Nanobody changes at a mixed acidic and aromatic site

The site on immunity protein 10, from a polymorphic toxin system of Betaproteobacteria, posed a mixed chemical problem. Its strands displayed aromatic rings and methionine, while its loops carried several carboxylates. A binder had to cover the nonpolar surface without burying charges that lacked partners.

Target sequence: MHLHTKISFSAFDERYEMAFLYCYDKQKNYCFSLSRLPDEDYIEIMVLDQVIHRVQDLDFRLQADNILVCLDNATAAELDHIAEYRIQFQLPEESRDSLIAALQAIFAGKQGLQIDGTYLTK

Starting nanobody: QVQLVESGGGLVQAGGSLRLSCAASGRTKRIYTMGWFRQAPGKEREFVAAILGYVGRAYYADSVKGRFTISRDNAKNTVYLQMNSLKPEDTAVYYCAAMTKLSSYFRAPSEYAYWGQGTQVTVSS

Here is the predicted structure of the unmutated complex.
Amino acid sequence: MHLHTKISFSAFDERYEMAFLYCYDKQKNYCFSLSRLPDEDYIEIMVLDQVIHRVQDLDFRLQADNILVCLDNATAAELDHIAEYRIQFQLPEESRDSLIAALQAIFAGKQGLQIDGTYLTK
Amino acid sequence: QVQLVESGGGLVQAGGSLRLSCAASGRTKRIYTMGWFRQAPGKEREFVAAILGYVGRAYYADSVKGRFTISRDNAKNTVYLQMNSLKPEDTAVYYCAAMTKLSSYFRAPSEYAYWGQGTQVTVSS
């Protein structure tokens, strides 16, 4: 699935006491989000603001202006049967480190996060 | 540990409007979803609307879509239900509810840990 999104994120939200990434495509009316409670050992995936599934690890790549997510077939079946996402976003340069911090908090002690050099260099 | 108090109910003529409020107090962190339910005499409690936590998106029962709007003010720990174009079949006790776990089943009353006392809404013809 190819999404053109606005993103919001936090390494720790004071109200919900969790890290999150929320990607919303207004034209498709579709969301992809991750959340992590620091006292839990799983990542929560939410799609369509309605369907939640918990995973131990997640194949997630941050590139300069997009995110690639690959779900295994079992995980996709527990969500909405979509296994591959290309999530395009735009982010101000001053927010780039904050996105990395949010993802590091979500993936703490977990496998599958890749941050491309193209994101790190501008 | 969470207390919910509804207000704003009352008697209104058909076609009129009411705004319900639900103030949360106590341990209000990790309230991931706030919902409104209603129960008419002789009927089961039914889902009206919910607003999902950190994403802030609203969902509605089909019977109220386009007429009701759920919103929130996080600084006041308060959720609102604006009810427009009221009909006699909207007559019910309206309950505010809070969910303290992430769940996709926000239409199910059993998923909500905390409930208000209810406020009566009566719509006369």

All structures and outcomes here were computed predictions, and none was measured in a laboratory. Each mutant was built on and compared with the baseline, the best design up to that point. Residues belong to the binder unless marked as the target's.

(1) The first mutant combined Leu52→Tyr, Tyr54→Met and Ala108→Leu. Leu52 had rested on target Asp49, Tyr54 had covered target Tyr16, Met18 and Phe20 and hydrogen-bonded to target Ser33, and Ala108 had no lasting partner. Predicted binding was much weaker. No reliable pose emerged, so the cause could not be located.

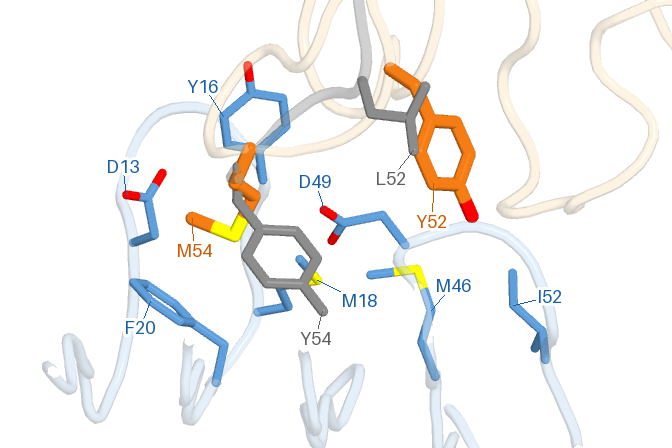
Tyr54→Met and Leu52→Tyr near target Tyr16, Phe20 and Asp49, with old side chains gray, new ones orange and target residues blue. In every panel, a dashed line is a polar contact in that particular model; some don't hold up in repeat predictions, and the text doesn't count them.

(2) Arg27→Lys and Arg107→Ile altered two peripheral residues: Arg27 had no stable contact, and Arg107 only grazed target Gln50. The mutant scored far below the baseline. It could not be placed with confidence, which those sparse contacts did not explain.

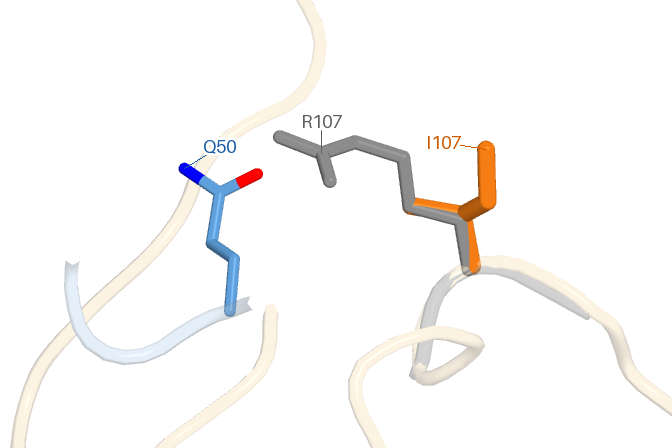
Arg107→Ile beside target Gln50, overlaid on the baseline pose.

(3) Gly53→Leu, Tyr54→Met and Phe106→Tyr came next. The Gly53 backbone had hydrogen-bonded to target Tyr16, Tyr54 had covered target Tyr16, Met18 and Phe20, and Phe106 had lain against target Gln50. The combination was predicted to be advantageous and became the baseline. Leu53 added packing on target Tyr16, Met54 kept all three nonpolar partners, and Tyr106 hydrogen-bonded to target Asp49. Together these gains may have outweighed several lost polar contacts, including the Arg57 salt bridge to target Asp49.

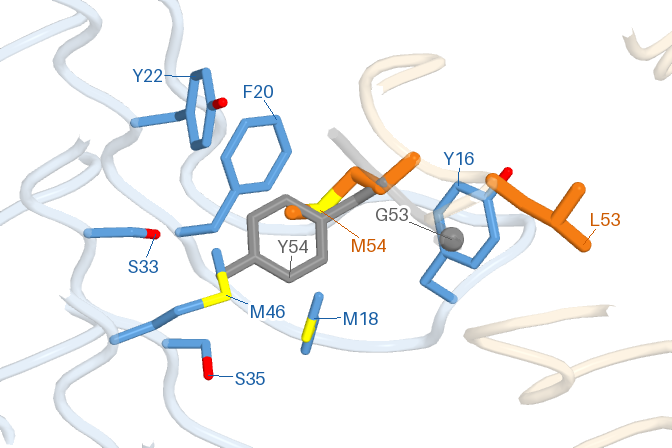
Tyr54→Met and Gly53→Leu among target Tyr16, Met18 and Phe20.

(4) Tyr32→Met, Met54→Asn and Tyr59→Asn were tried together. Tyr32 and Met54 had shared target Tyr16 and Met18, Met54 also reaching target Phe20, while Tyr59 had engaged target Asp49 and Gln50. The changes were predicted to be tolerated, scoring about level with the baseline, and were not kept. Met32 still touched target Met18, Asn54 target Tyr16 and Met18, and Asn59 target Gln50. New contacts from Leu52 and Arg57 perhaps offset the thinner packing.

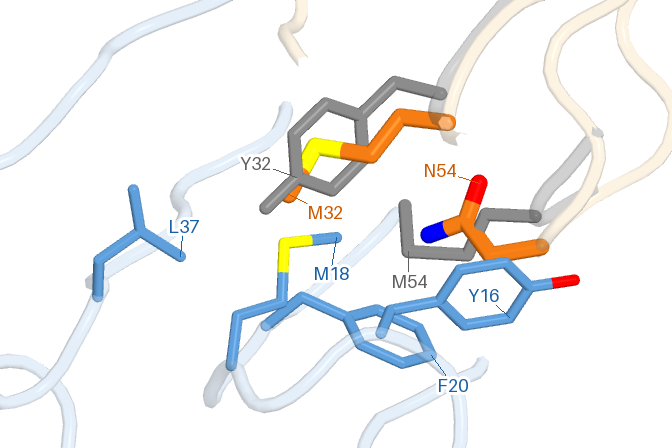
Met54→Asn and Tyr32→Met with target Tyr16, Met18 and Phe20.

(5) Lys29→His replaced a salt-bridge partner of target Glu17, and Val55→Trp enlarged a residue resting on target Tyr22. This mutant was expected to be a much weaker binder and had no dependable pose. Histidine, being mostly neutral, may have forfeited the salt bridge, although neither change was tested alone.

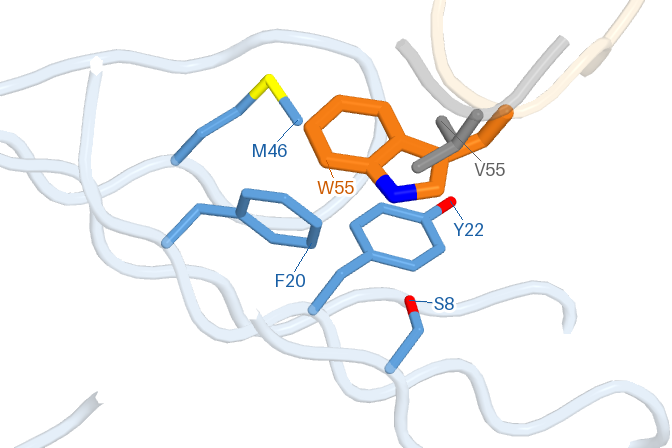
Val55→Trp near target Ser8, Phe20, Tyr22 and Met46.

(6) Leu53→Val shortened a side chain lying on target Tyr16, and Tyr59→Phe removed the hydroxyl from a residue hydrogen-bonded to target Asp49 and Gln50. The pair was predicted to be severely damaging. Without a trustworthy pose, lost packing and hydrogen bonds remained only possible causes.

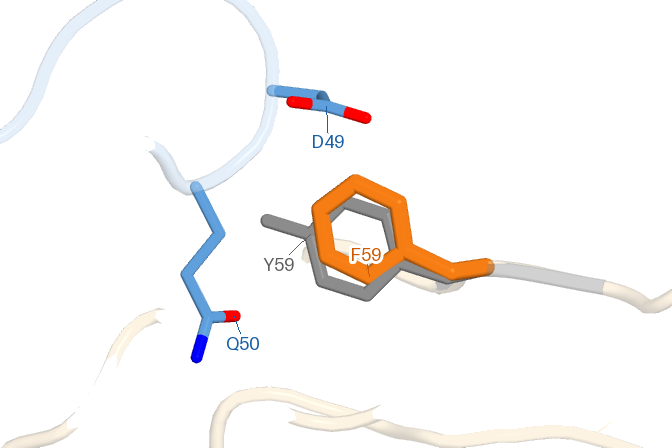
Tyr59→Phe beside target Asp49 and Gln50, overlaid on the baseline pose.

(7) Val55→Trp was paired with Tyr59→Arg in CDR2. Val55 had touched target Tyr22, and Tyr59 target Asp49 and Gln50. Predicted binding was stronger, and both changes were carried forward. Trp55 spanned target Phe20, Tyr22 and Met46, Arg59 preserved both hydrogen bonds, and Thr33 gained one to target Gln50. The broad indole plausibly covered the nonpolar strands more fully, though its contribution was not isolated. The result also shifted suspicion in mutant 5 toward His29.

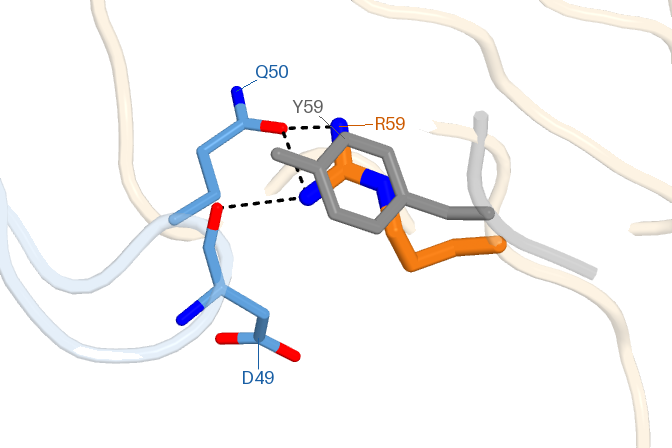
Tyr59→Arg with target Asp49 and Gln50.

(8) Arg57→Lys accompanied Ser104→Asp. Arg57 had lain on target Tyr24 and hydrogen-bonded to target Asn29 and Leu48, while Ser104 had bonded to the backbone of target Ile52. The mutant was predicted to bind worse. Lys57 traded the arginine's contacts for a salt bridge to target Asp49, and Asp104 merely brushed the surface. One ion pair apparently could not replace several hydrogen bonds.

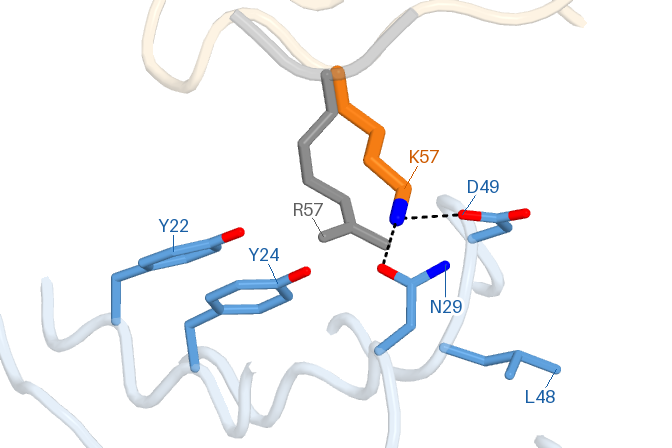
Arg57→Lys among target Tyr24, Asn29, Leu48 and Asp49.

(9) Ile31→Val and Lys101→Arg were conservative changes. Ile31 had skimmed target Tyr16, and Lys101 had no persistent contact. This mutant scored above the baseline and replaced it. Val31 remained marginal, and Arg101 sat near target Arg54, a pairing of like charges that did not explain the gain. The benefit may have been indirect: Leu102 gained packing on target Gln50 and a backbone hydrogen bond to target Arg54, and Lys29 reached target Arg15.

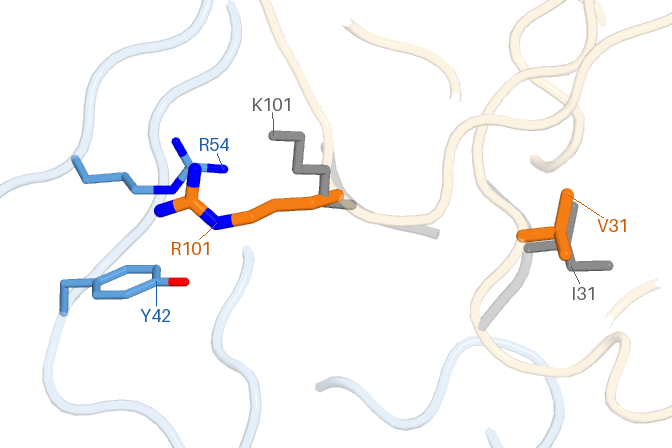
Lys101→Arg and Ile31→Val, shown with target Tyr42 and Arg54.

(10) Leu52→Tyr and Arg59→Tyr replaced residues that had rested on target Met46 and Asp49, respectively. The mutant was predicted to bind far worse. Tyr52 still met target Met46 and Tyr59 engaged target Asp49 and Gln50, but Lys29, Arg57 and Leu102 each lost a contact. Since earlier baselines had accommodated Tyr59, bulk at position 52 seemed the likelier cause.

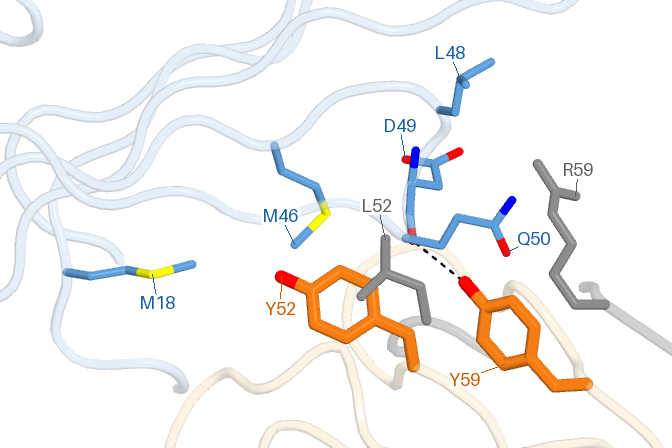
Arg59→Tyr and Leu52→Tyr near target Met46, Asp49 and Gln50.

(11) Lys29→Arg and Leu53→Trp enlarged two side chains. Lys29 had contacted target Arg15 and Glu17, and Leu53 by now only grazed target Tyr16. Predicted binding was far weaker. Arg29 formed a salt bridge with target Glu17 and Trp53 found little contact, while Arg30 lost its backbone bond to target Arg15 and its salt bridge to target Asp39. Either larger residue may have displaced CDR1.

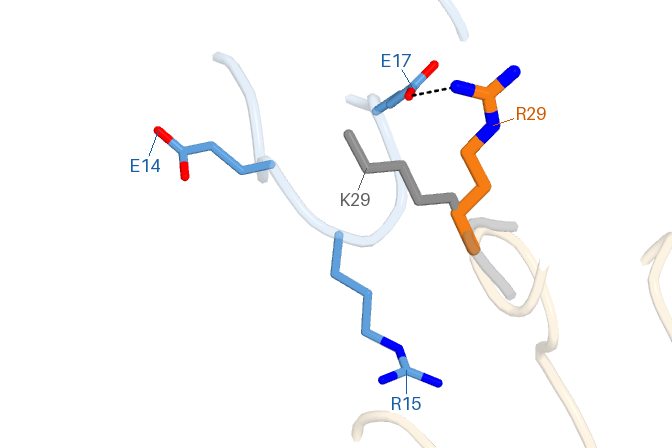
Lys29→Arg beside target Glu14, Arg15 and Glu17.

(12) Val31→Ile was added to Leu52→Tyr and Arg59→Tyr. Val31 had skimmed target Tyr16, while the other two had lain on target Met46 and Asp49. The trio scored far below the baseline. The tyrosines sat as in mutant 10, Ile31 remained marginal, and Tyr106 lost its hydrogen bond to target Asp49. Crowding by Tyr52 was again plausible.

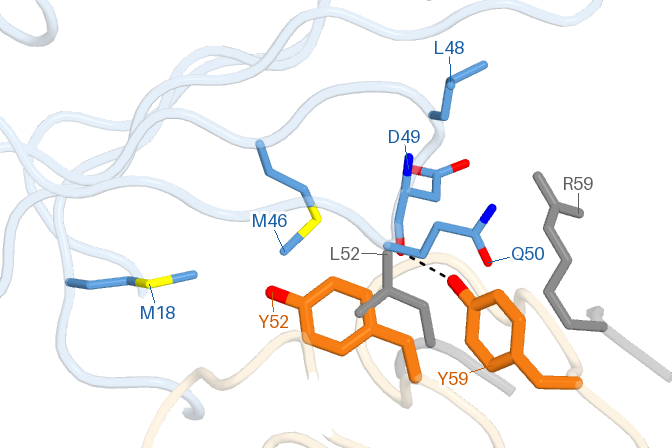
Arg59→Tyr and Leu52→Tyr with target Met18, Met46, Asp49 and Gln50.

(13) Arg30→Lys came with Leu53→Tyr. Arg30 had formed salt bridges to target Glu17 and Asp39 and also contacted target Arg15 and Leu37, whereas Leu53 had scarcely reached target Tyr16. These changes were predicted to be highly damaging, leaving no credible pose. Lysine may have been unable to span two carboxylates, or a ring at position 53 may have fitted poorly.

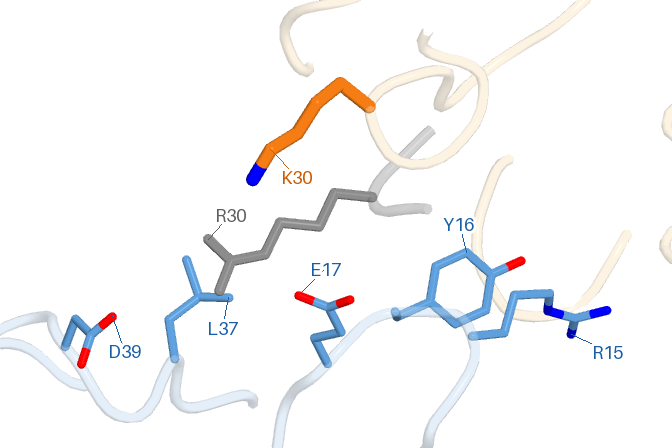
Arg30→Lys among target Arg15, Glu17, Leu37 and Asp39.

(14) Leu52→Ile and Arg57→Val introduced β-branched residues. Leu52 had touched target Met46, and Arg57 had hydrogen-bonded to target Asn29 and Leu48 while lying on target Asp49. The result was expected to be a far weaker binder. Ile52 contacted target Met46 and Gln50, but Val57 hardly reached the surface, suggesting that the lost arginine bonds were costly.

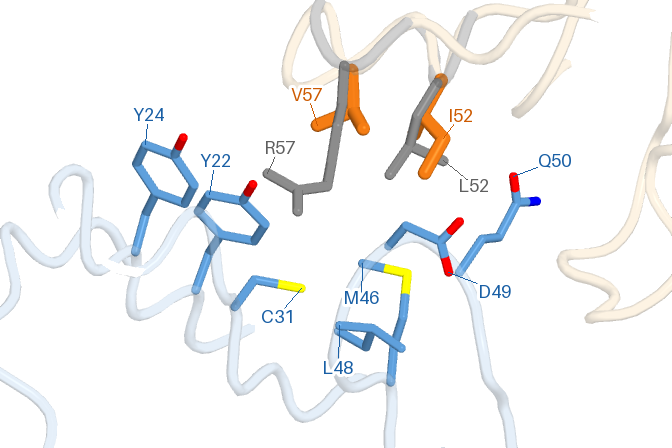
Arg57→Val and Leu52→Ile near target Tyr22, Met46, Leu48 and Asp49.

(15) Thr33→Val was combined with Tyr106→Asp. Thr33 had hydrogen-bonded to target Gln50, and Tyr106 had covered target Asp49 and Gln50, bonding to the former. Predicted binding was weaker. Val33 made no lasting contact, and Asp106 only brushed target Gln50. Losing both hydroxyls and the ring probably loosened the hold on this loop.

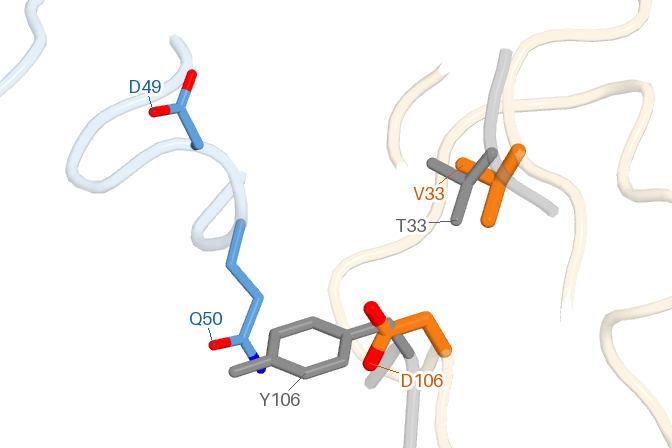
Tyr106→Asp and Thr33→Val beside target Asp49 and Gln50.

(16) Trp55→Gln and Tyr106→Asp exchanged rings for polar groups. Trp55 had covered target Ser8, Phe20 and Tyr22, and Tyr106 target Asp49 and Gln50. The mutant was predicted to bind much worse. Gln55 retained only target Tyr22, and Asp106 was again nearly detached. Reduced packing in two separate regions was the likely reason.

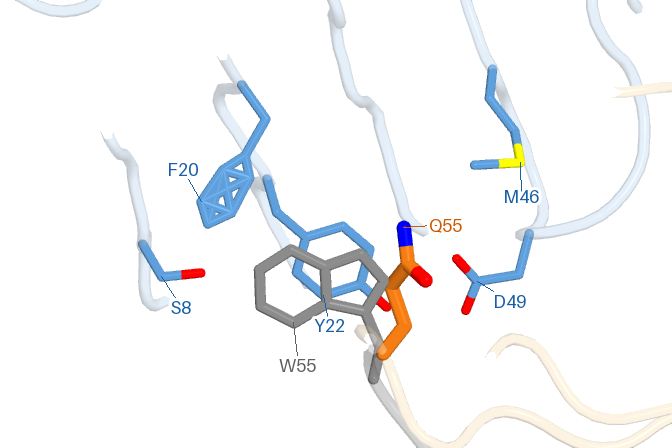
Trp55→Gln with target Ser8, Phe20 and Tyr22.

Mutant 9 was the best design overall, with a confidently modelled interface and far stronger predicted binding than the start. It carried Ile31→Val, Gly53→Leu, Tyr54→Met, Val55→Trp, Tyr59→Arg, Lys101→Arg and Phe106→Tyr.

Final sequence: QVQLVESGGGLVQAGGSLRLSCAASGRTKRVYTMGWFRQAPGKEREFVAAILLMWGRARYADSVKGRFTISRDNAKNTVYLQMNSLKPEDTAVYYCAAMTRLSSYYRAPSEYAYWGQGTQVTVSS

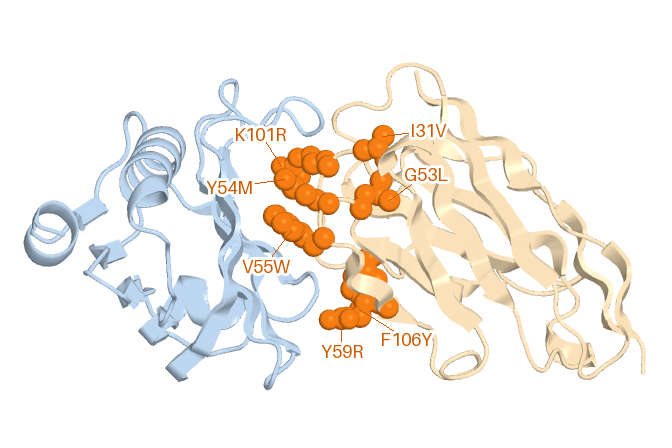
The final complex, with the target pale blue, the binder pale orange and side chains that differ from the start as orange spheres.

Because changes came in groups, preferences at single positions remained inferences. The predictions favored nonpolar cover from CDR2: flexible Met54 over target Tyr16, Met18 and Phe20, broad Trp55 over target Phe20 and Tyr22, and aliphatic Leu52 on target Met46. Around this patch they favored long basic side chains, with Lys29 and Arg30 at target Glu17, Arg30 also reaching target Asp39, and Arg57 bonding to target Asn29 and Leu48. Target Asp49 and Gln50 suited hydroxyl-bearing Thr33 and Tyr106, while Leu102 and Ser104 held the adjoining strand. The predictions disfavored combinations that put aromatic rings at binder positions 52 or 53, replaced the basic residues at 29, 30 or 57, or placed a carboxylate at 106 beside the target's acidic loop.